Researcher: The binder covers a patch of methionine--tRNA ligase where strands bearing methionine and leucine meet loops bearing lysine.

The target sequence is: MENNSAAAPSTTTEPTEVSAASSPVEEKTTITFDDFVKVELVVGQILEAEAVAGSEKLLKLRVDLGAERGERQILAGIAKHYPADEVIGRKIVVVANLKPRKMMGMLSEGMLLAASNSAGGLELINPGTTPAPGTRVS

The starting 76-residue minibinder is: MRELIFKKNGKKYYLYEDKKGNYVLEIYEDGKIIKRFYTDIDMDDAKFRLFFLMQNNDGLTDEELIEFGFKEKVLQ

Modelled complex:
Amino acid sequence: MENNSAAAPSTTTEPTEVSAASSPVEEKTTITFDDFVKVELVVGQILEAEAVAGSEKLLKLRVDLGAERGERQILAGIAKHYPADEVIGRKIVVVANLKPRKMMGMLSEGMLLAASNSAGGLELINPGTTPAPGTRVS
Amino acid sequence: MRELIFKKNGKKYYLYEDKKGNYVLEIYEDGKIIKRFYTDIDMDDAKFRLFFLMQNNDGLTDEELIEFGFKEKVLQ
């Protein structure tokens, strides 16, 4: 008894997954509060900024994260939206406990938060004027 | 399973580990795969690099992906 109809294996490259895979981004997962508190969001203040040679997109930032965390070098892909001299002095929100990463031969010790808008713009997340560098954001 | 990392400008970007343990980036447009890249960068770093590039940009170029450690493979 053979139920093998010898249908040619579908070599279509379309990975039309089962129905669940047809909408992979619409389904979000909730997290627990314990998951949320693992992320250290901290107020930082940009002390220095410069364009990165060989990159149209990167700024190299020196960021004050307060007395406990100190100053850090953070790379940010914001140069198309913010000239280097416009960001000096700004307070930002930083993910302070990401694994340090090397990009373009430079170490980045955190990640700033930014939000894009529907017009193709990008805005740095602003924690306001009074919180000091190093203040935990929650 | 394939994880959708982001979508932008009509393209969808999926990152996953294949059956051989390789990390694969697949790019879809109009429901069809248009590009495939492989990487030996671990999944956490690969996700970070994709997210980082997209934070500043309307989309990723092949040159940016290659510069950031992805290797293009010819589609069948």

How are its mutations judged?

Modeller: Structures and outcomes alike are computed, with each effect judged by a predicted interface score and nothing measured in a lab.

Researcher: What do the binder mutations p.Arg2Asn, p.Arg49Leu, p.Phe51Tyr and p.Glu64Asp do?

Modeller: The modelled interface is about as good as before, so the starting design stays. Binder Leu49 gains packing on target Met103, Tyr51 still meets target Met111, and Asp64 keeps the salt bridge to target Lys57. Position 2 loses only a glancing contact.

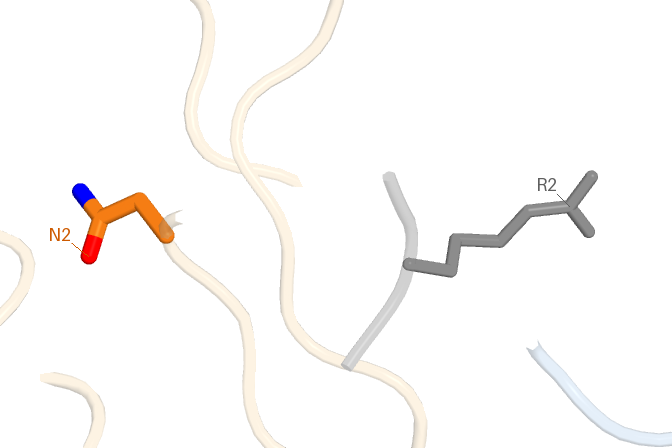
The p.Arg2Asn site is overlaid on the new pose, old side chain gray and new orange, with no target residue (blue in close-ups) near enough to draw. Only one of the repeated predictions is pictured each time, with dashes for its possible hydrogen bonds; the description keeps to bonds found in a majority of the models.

Researcher: What about p.Phe52Val with p.Asn56Asp?

Modeller: The modelled interface improves, making this the best design so far. In the binder's first helix, Val52 keeps target Ala76 and Met103 but gives up Leu58 and Leu75. In the following loop, Asp56 turns a marginal contact with target Lys57 into a salt bridge. The binder shifts, and its Leu53 reaches target Lys57 and Leu58. Reduced bulk and complementary charge may both help.

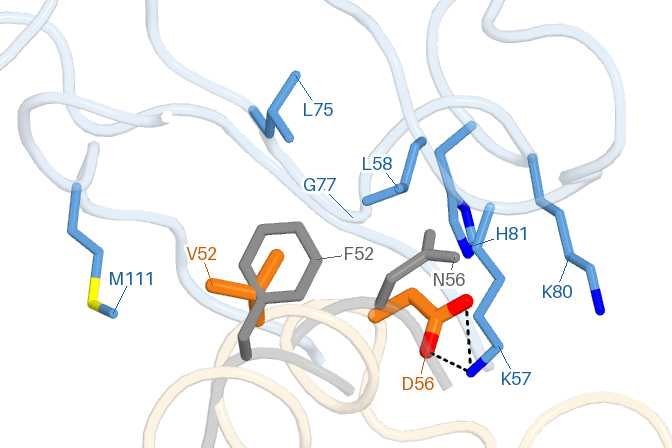
Mutations p.Phe52Val and p.Asn56Asp appear with target Lys57, Leu58, Leu75 and His81.

Researcher: On that design, p.Tyr28Trp and p.Arg49Thr?

Modeller: A predicted gain, and both carry forward. Strand position 28 still touches target Glu14, and helix position 49 target Met103, while binder Asp45 gains a hydrogen bond to the backbone of target Lys102. Removing arginine near this positive patch may help, though neither mutation is isolated.

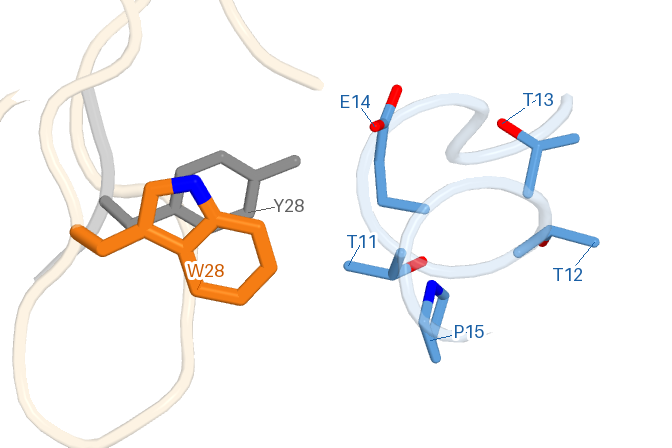
Mutation p.Tyr28Trp is shown beside target Thr13, Glu14 and Pro15.

Researcher: How do p.Tyr23Arg and p.Glu67Lys fare?

Modeller: The score hardly changes, so neither is kept. Position 23 has no stable target contact either way. Lys67, in the binder's second helix, adds a hydrogen bond to the backbone of target Gly54, without evident benefit.

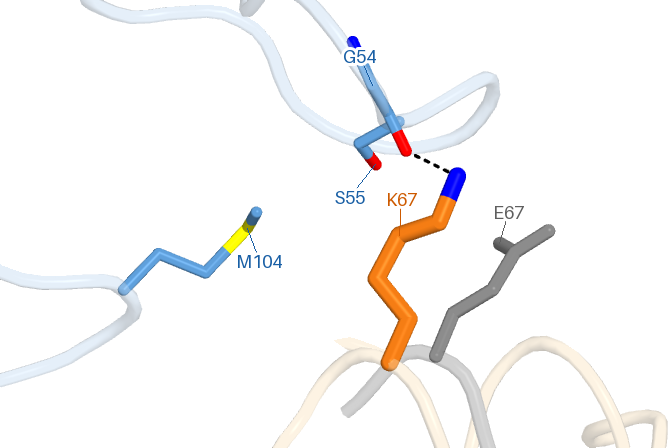
Mutation p.Glu67Lys appears with target Gly54, Ser55 and Met104.

Researcher: And p.Val52Phe with p.Asp56Asn?

Modeller: A large predicted loss, so both are rejected. Binder Phe52 touches more of the target, including Leu58 and Leu75, but Asn56 loses the salt bridge to target Lys57 and the hydrogen bond to His81. More contact need not mean a better fit.

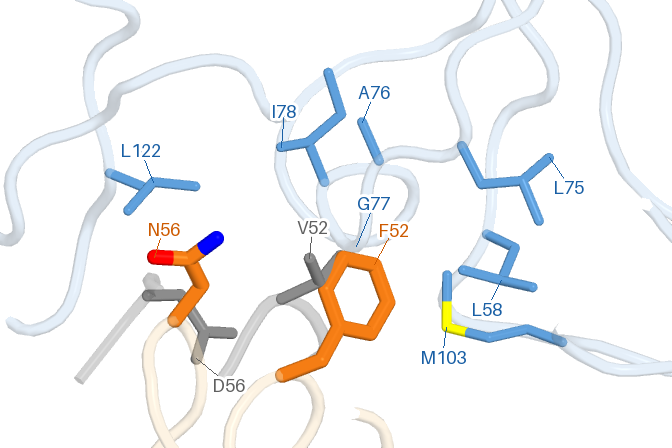
Mutations p.Val52Phe and p.Asp56Asn appear among target Leu58, Leu75, Met103 and Leu122.

Researcher: What follows from p.Tyr14Met and p.Phe48Trp?

Modeller: The modelled interface deteriorates, and they are dropped. Position 14 lacks a steady partner before and after. Binder Trp48 keeps phenylalanine's contacts and extends to target Leu98, but Val52 loses target Met111 and Leu53 loses target Met103. The larger ring may displace its helix.

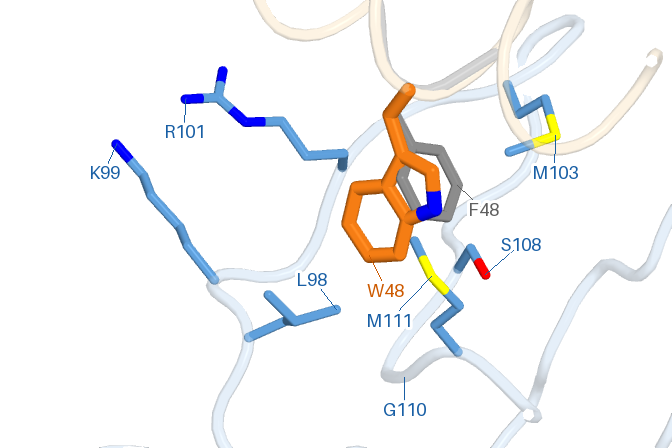
Mutation p.Phe48Trp is shown with target Leu98, Arg101, Met103 and Met111.

Researcher: What about p.Thr49Phe and p.Leu50Lys?

Modeller: They are predicted to impair binding greatly and are discarded. Binder Thr49 lies against target Met103 beforehand, while Leu50 has no lasting target contact. The mutant cannot be placed reliably, so contacts cannot explain the loss.

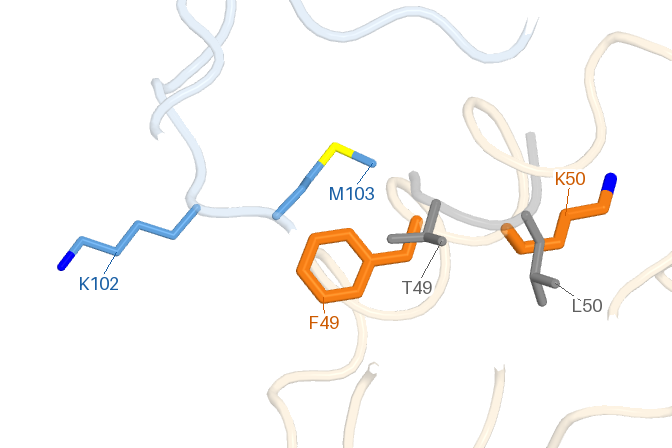
Mutations p.Thr49Phe and p.Leu50Lys appear with target Lys102 and Met103.

Researcher: And a round with p.Arg2Ser and p.Phe68Asp?

Modeller: It is inferior by the score to the best design so far, which stands. Position 2 only grazes the target to begin with. Binder Asp68 keeps target Met104 but loses Ser55, and a carboxylate probably suits that methionine less than a nonpolar group does.

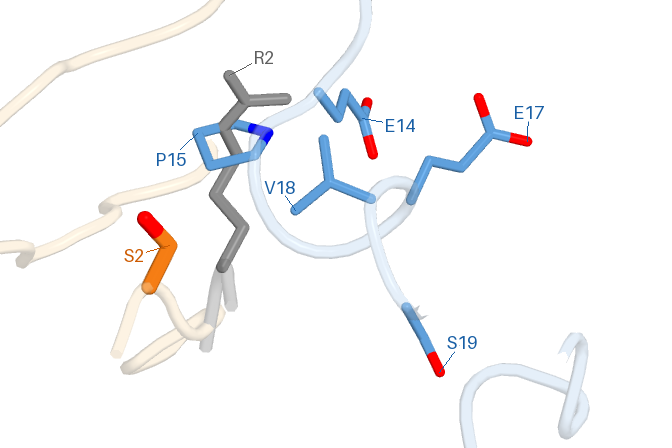
Mutation p.Arg2Ser is shown near target Glu17, Val18 and Ser19.

Researcher: How about p.Thr49Phe with p.Asp56Leu?

Modeller: The modelled interface deteriorates sharply, so neither stays. Binder Phe49 still meets target Met103, while Leu56 trades polar bonds with target Lys57 and His81 for nonpolar contact with Ala114 and Leu122. Lost charge pairing, added bulk at 49, or both could be responsible.

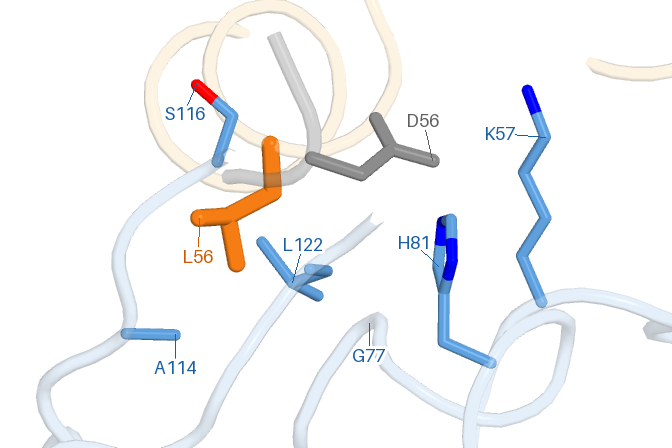
Mutation p.Asp56Leu appears with target Lys57, His81, Ala114 and Leu122.

Researcher: What do p.Ile33Thr and p.Val52Leu give?

Modeller: A predicted loss, and they are set aside. Strand position 33 stays clear of the target. Binder Leu52 reaches target Leu58 and Leu75 instead of Ala76 and Met111, and Asp56 loses its hydrogen bond to target His81. The longer side chain may reposition the neighbouring loop.

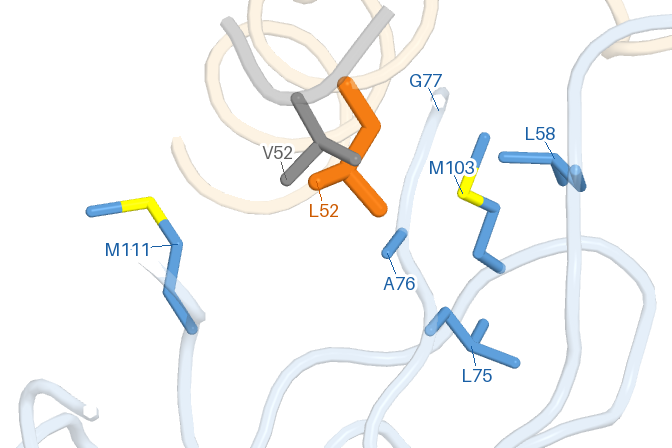
Mutation p.Val52Leu is shown among target Leu58, Leu75, Ala76 and Met103.

Researcher: What about p.Arg36Tyr, p.Asp44Glu, p.Val52Phe and p.Gln55Tyr?

Modeller: That set is far inferior by the score and is rejected. Position 36 lies outside the interface. Binder Glu44 loses the salt bridge to target Arg101, Phe52 loses target Ala76, and Tyr55 exchanges a hydrogen bond to target Leu112's backbone for contact with Leu122. The rings at 52 and 55 may crowd the site.

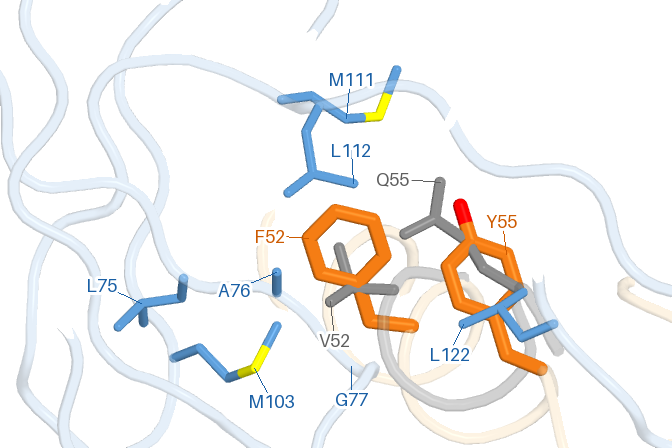
Mutations p.Val52Phe and p.Gln55Tyr appear with target Ala76, Met103, Leu112 and Leu122.

Researcher: And p.Val52Leu with p.Asp56Asn?

Modeller: That pair is roughly level by the score and is not adopted. Binder Leu52 again reaches target Leu58 and Leu75. Asn56 gives up the salt bridge but hydrogen bonds to the target backbone at Lys57, Gly77, Ala79 and Lys80. This may compensate, suggesting that positions 52 and 56 depend on each other.

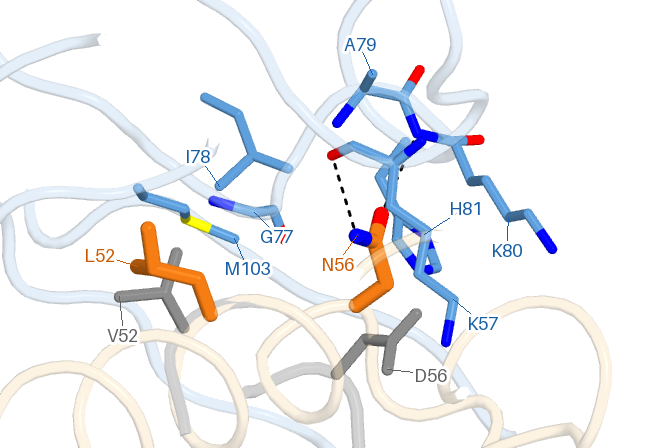
Mutations p.Asp56Asn and p.Val52Leu appear with target Lys57, Gly77, Lys80 and His81.

Researcher: How do p.Tyr38Glu, p.Asp44Glu, p.Asn57Gly and p.Glu67Lys fare?

Modeller: They are predicted to improve binding, and all carry forward. Position 38 has no regular target partner, Glu44 touches target Arg101 without the salt bridge, and Lys67 settles against target Gly54. Binder Gly57 still only brushes target Ser116, but its neighbour Asp58 gains a backbone hydrogen bond to target Lys57. Glycine may let the loop adjust, though no single mutation can be credited.

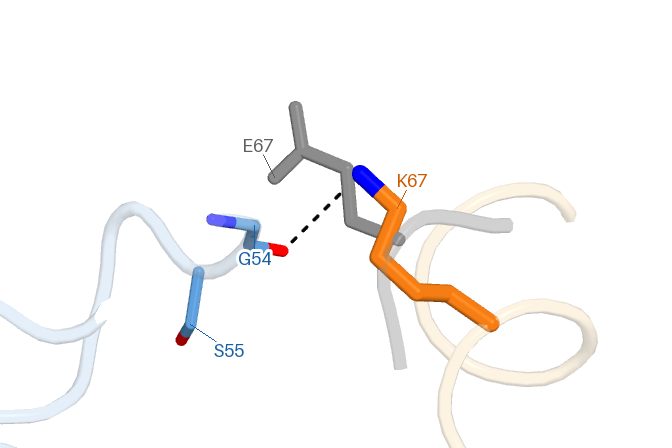
Mutation p.Glu67Lys is shown beside target Gly54 and Ser55.

Researcher: On that design, p.Leu53Lys, p.Asp56Ser, p.Lys67Glu and p.Phe68Met?

Modeller: A large predicted loss, so none is retained. Binder Lys53 loses target Lys57 and Met103, Ser56 loses the salt bridge, and positions 67 and 68 now only skim the target. Adding positive charge and removing negative charge beside target Lys57 is probably unfavorable.

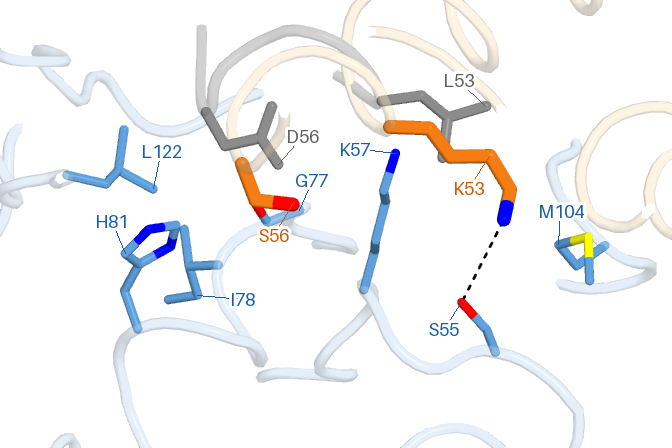
Mutations p.Asp56Ser and p.Leu53Lys appear with target Ser55, Lys57 and Gly77.

Researcher: And p.Trp28Tyr with p.Phe68Leu?

Modeller: The score is essentially unchanged, and the best design so far stays. Binder Tyr28 meets target Thr13, Glu14 and Pro15 instead of Ser19 and Ser22. Leu68 loses target Ser55 but keeps Met104, suggesting that a ring is dispensable there.

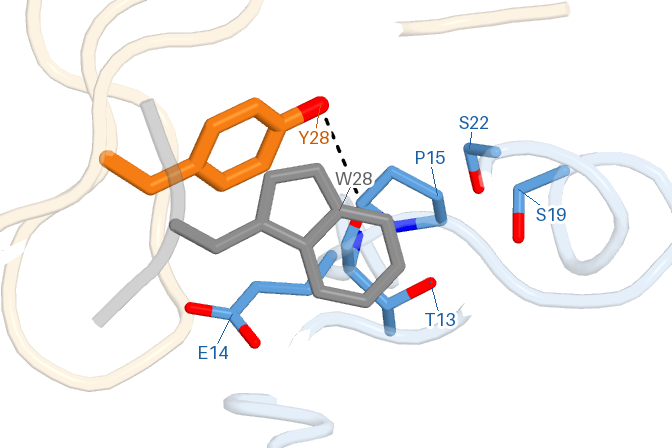
Mutation p.Trp28Tyr is shown with target Glu14, Pro15, Ser19 and Ser22.

Researcher: What follows from p.Leu4Tyr and p.Asp56Leu?

Modeller: The modelled interface deteriorates, so both are dropped. Strand position 4 loses only a faint contact. Binder Leu56 again exchanges the salt bridge for target Ala114 and Leu122, apparently a poor trade.

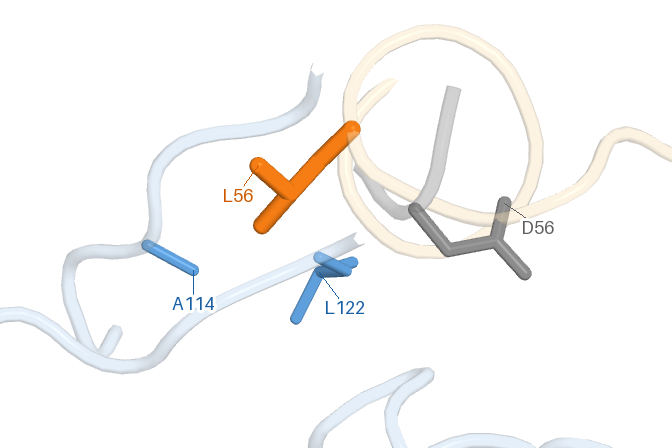
Mutation p.Asp56Leu is overlaid on the new pose beside target Ala114 and Leu122.

Researcher: What about p.Leu4Lys, p.Asp42Glu, p.Gln55Leu and p.Gly59Asp?

Modeller: They are predicted to impair binding and are not kept. Position 4 is again peripheral, and Glu42 preserves the salt bridge to target Arg101. In the binder's loop, Leu55 meets target Ala114 and Leu122 but cannot hydrogen bond to Leu112, and Asp59 loses glycine's backbone bond to target Lys57. Those missing bonds may explain the loss.

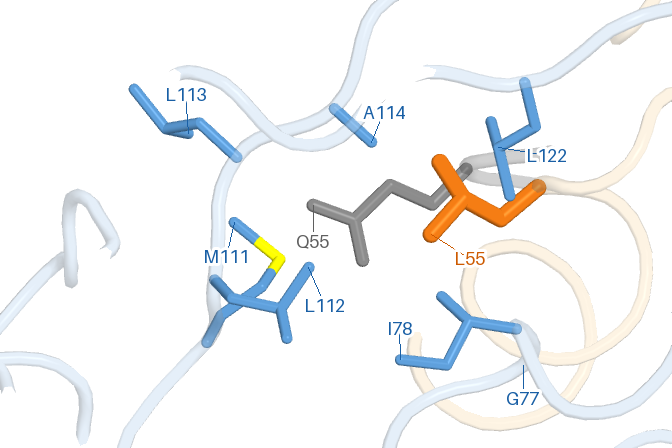
Mutation p.Gln55Leu appears with target Leu112, Ala114 and Leu122.

Researcher: Which design is best overall?

Modeller: The one carrying p.Tyr28Trp, p.Tyr38Glu, p.Asp44Glu, p.Arg49Thr, p.Phe52Val, p.Asn56Asp, p.Asn57Gly and p.Glu67Lys. It is far superior to the start by the score, with a confidently predicted interface.

Its sequence is: MRELIFKKNGKKYYLYEDKKGNYVLEIWEDGKIIKRFETDIDMEDAKFTLFVLMQDGDGLTDEELIKFGFKEKVLQ

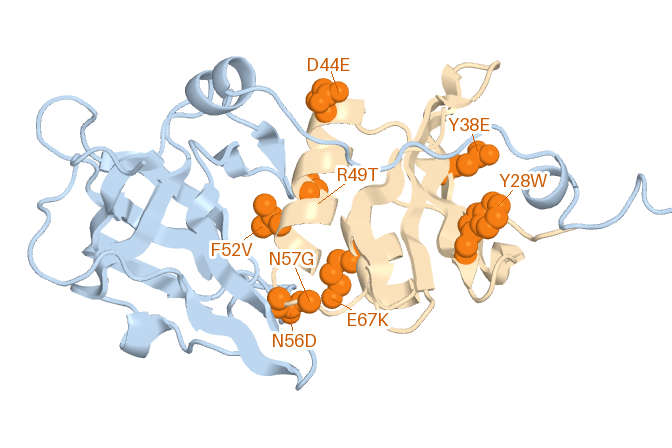
The whole complex shows the target in pale blue and the binder in pale orange, with side chains that differ from the start as orange spheres.

Researcher: What does this target want from a binder?

Modeller: The predictions favor a helix whose Phe48, Thr49, Phe51, Val52 and Leu53 cover target Met103 and Met111, with compact side chains at 49 and 52. Acidic binder residues at 42 and 45 pair with target Arg101, and a nonpolar residue at 68 meets target Met104. In the binder's loop, they favor Gln55 bonding to target Leu112's backbone, with Asp56 and the nearby backbone holding target Lys57. Although mutations come in groups, the predictions argue against tryptophan at 48, phenylalanine at 49 or 52, lysine at 53, aspartate at 68, and trading the polar bonds at 55 and 56 for nonpolar contact.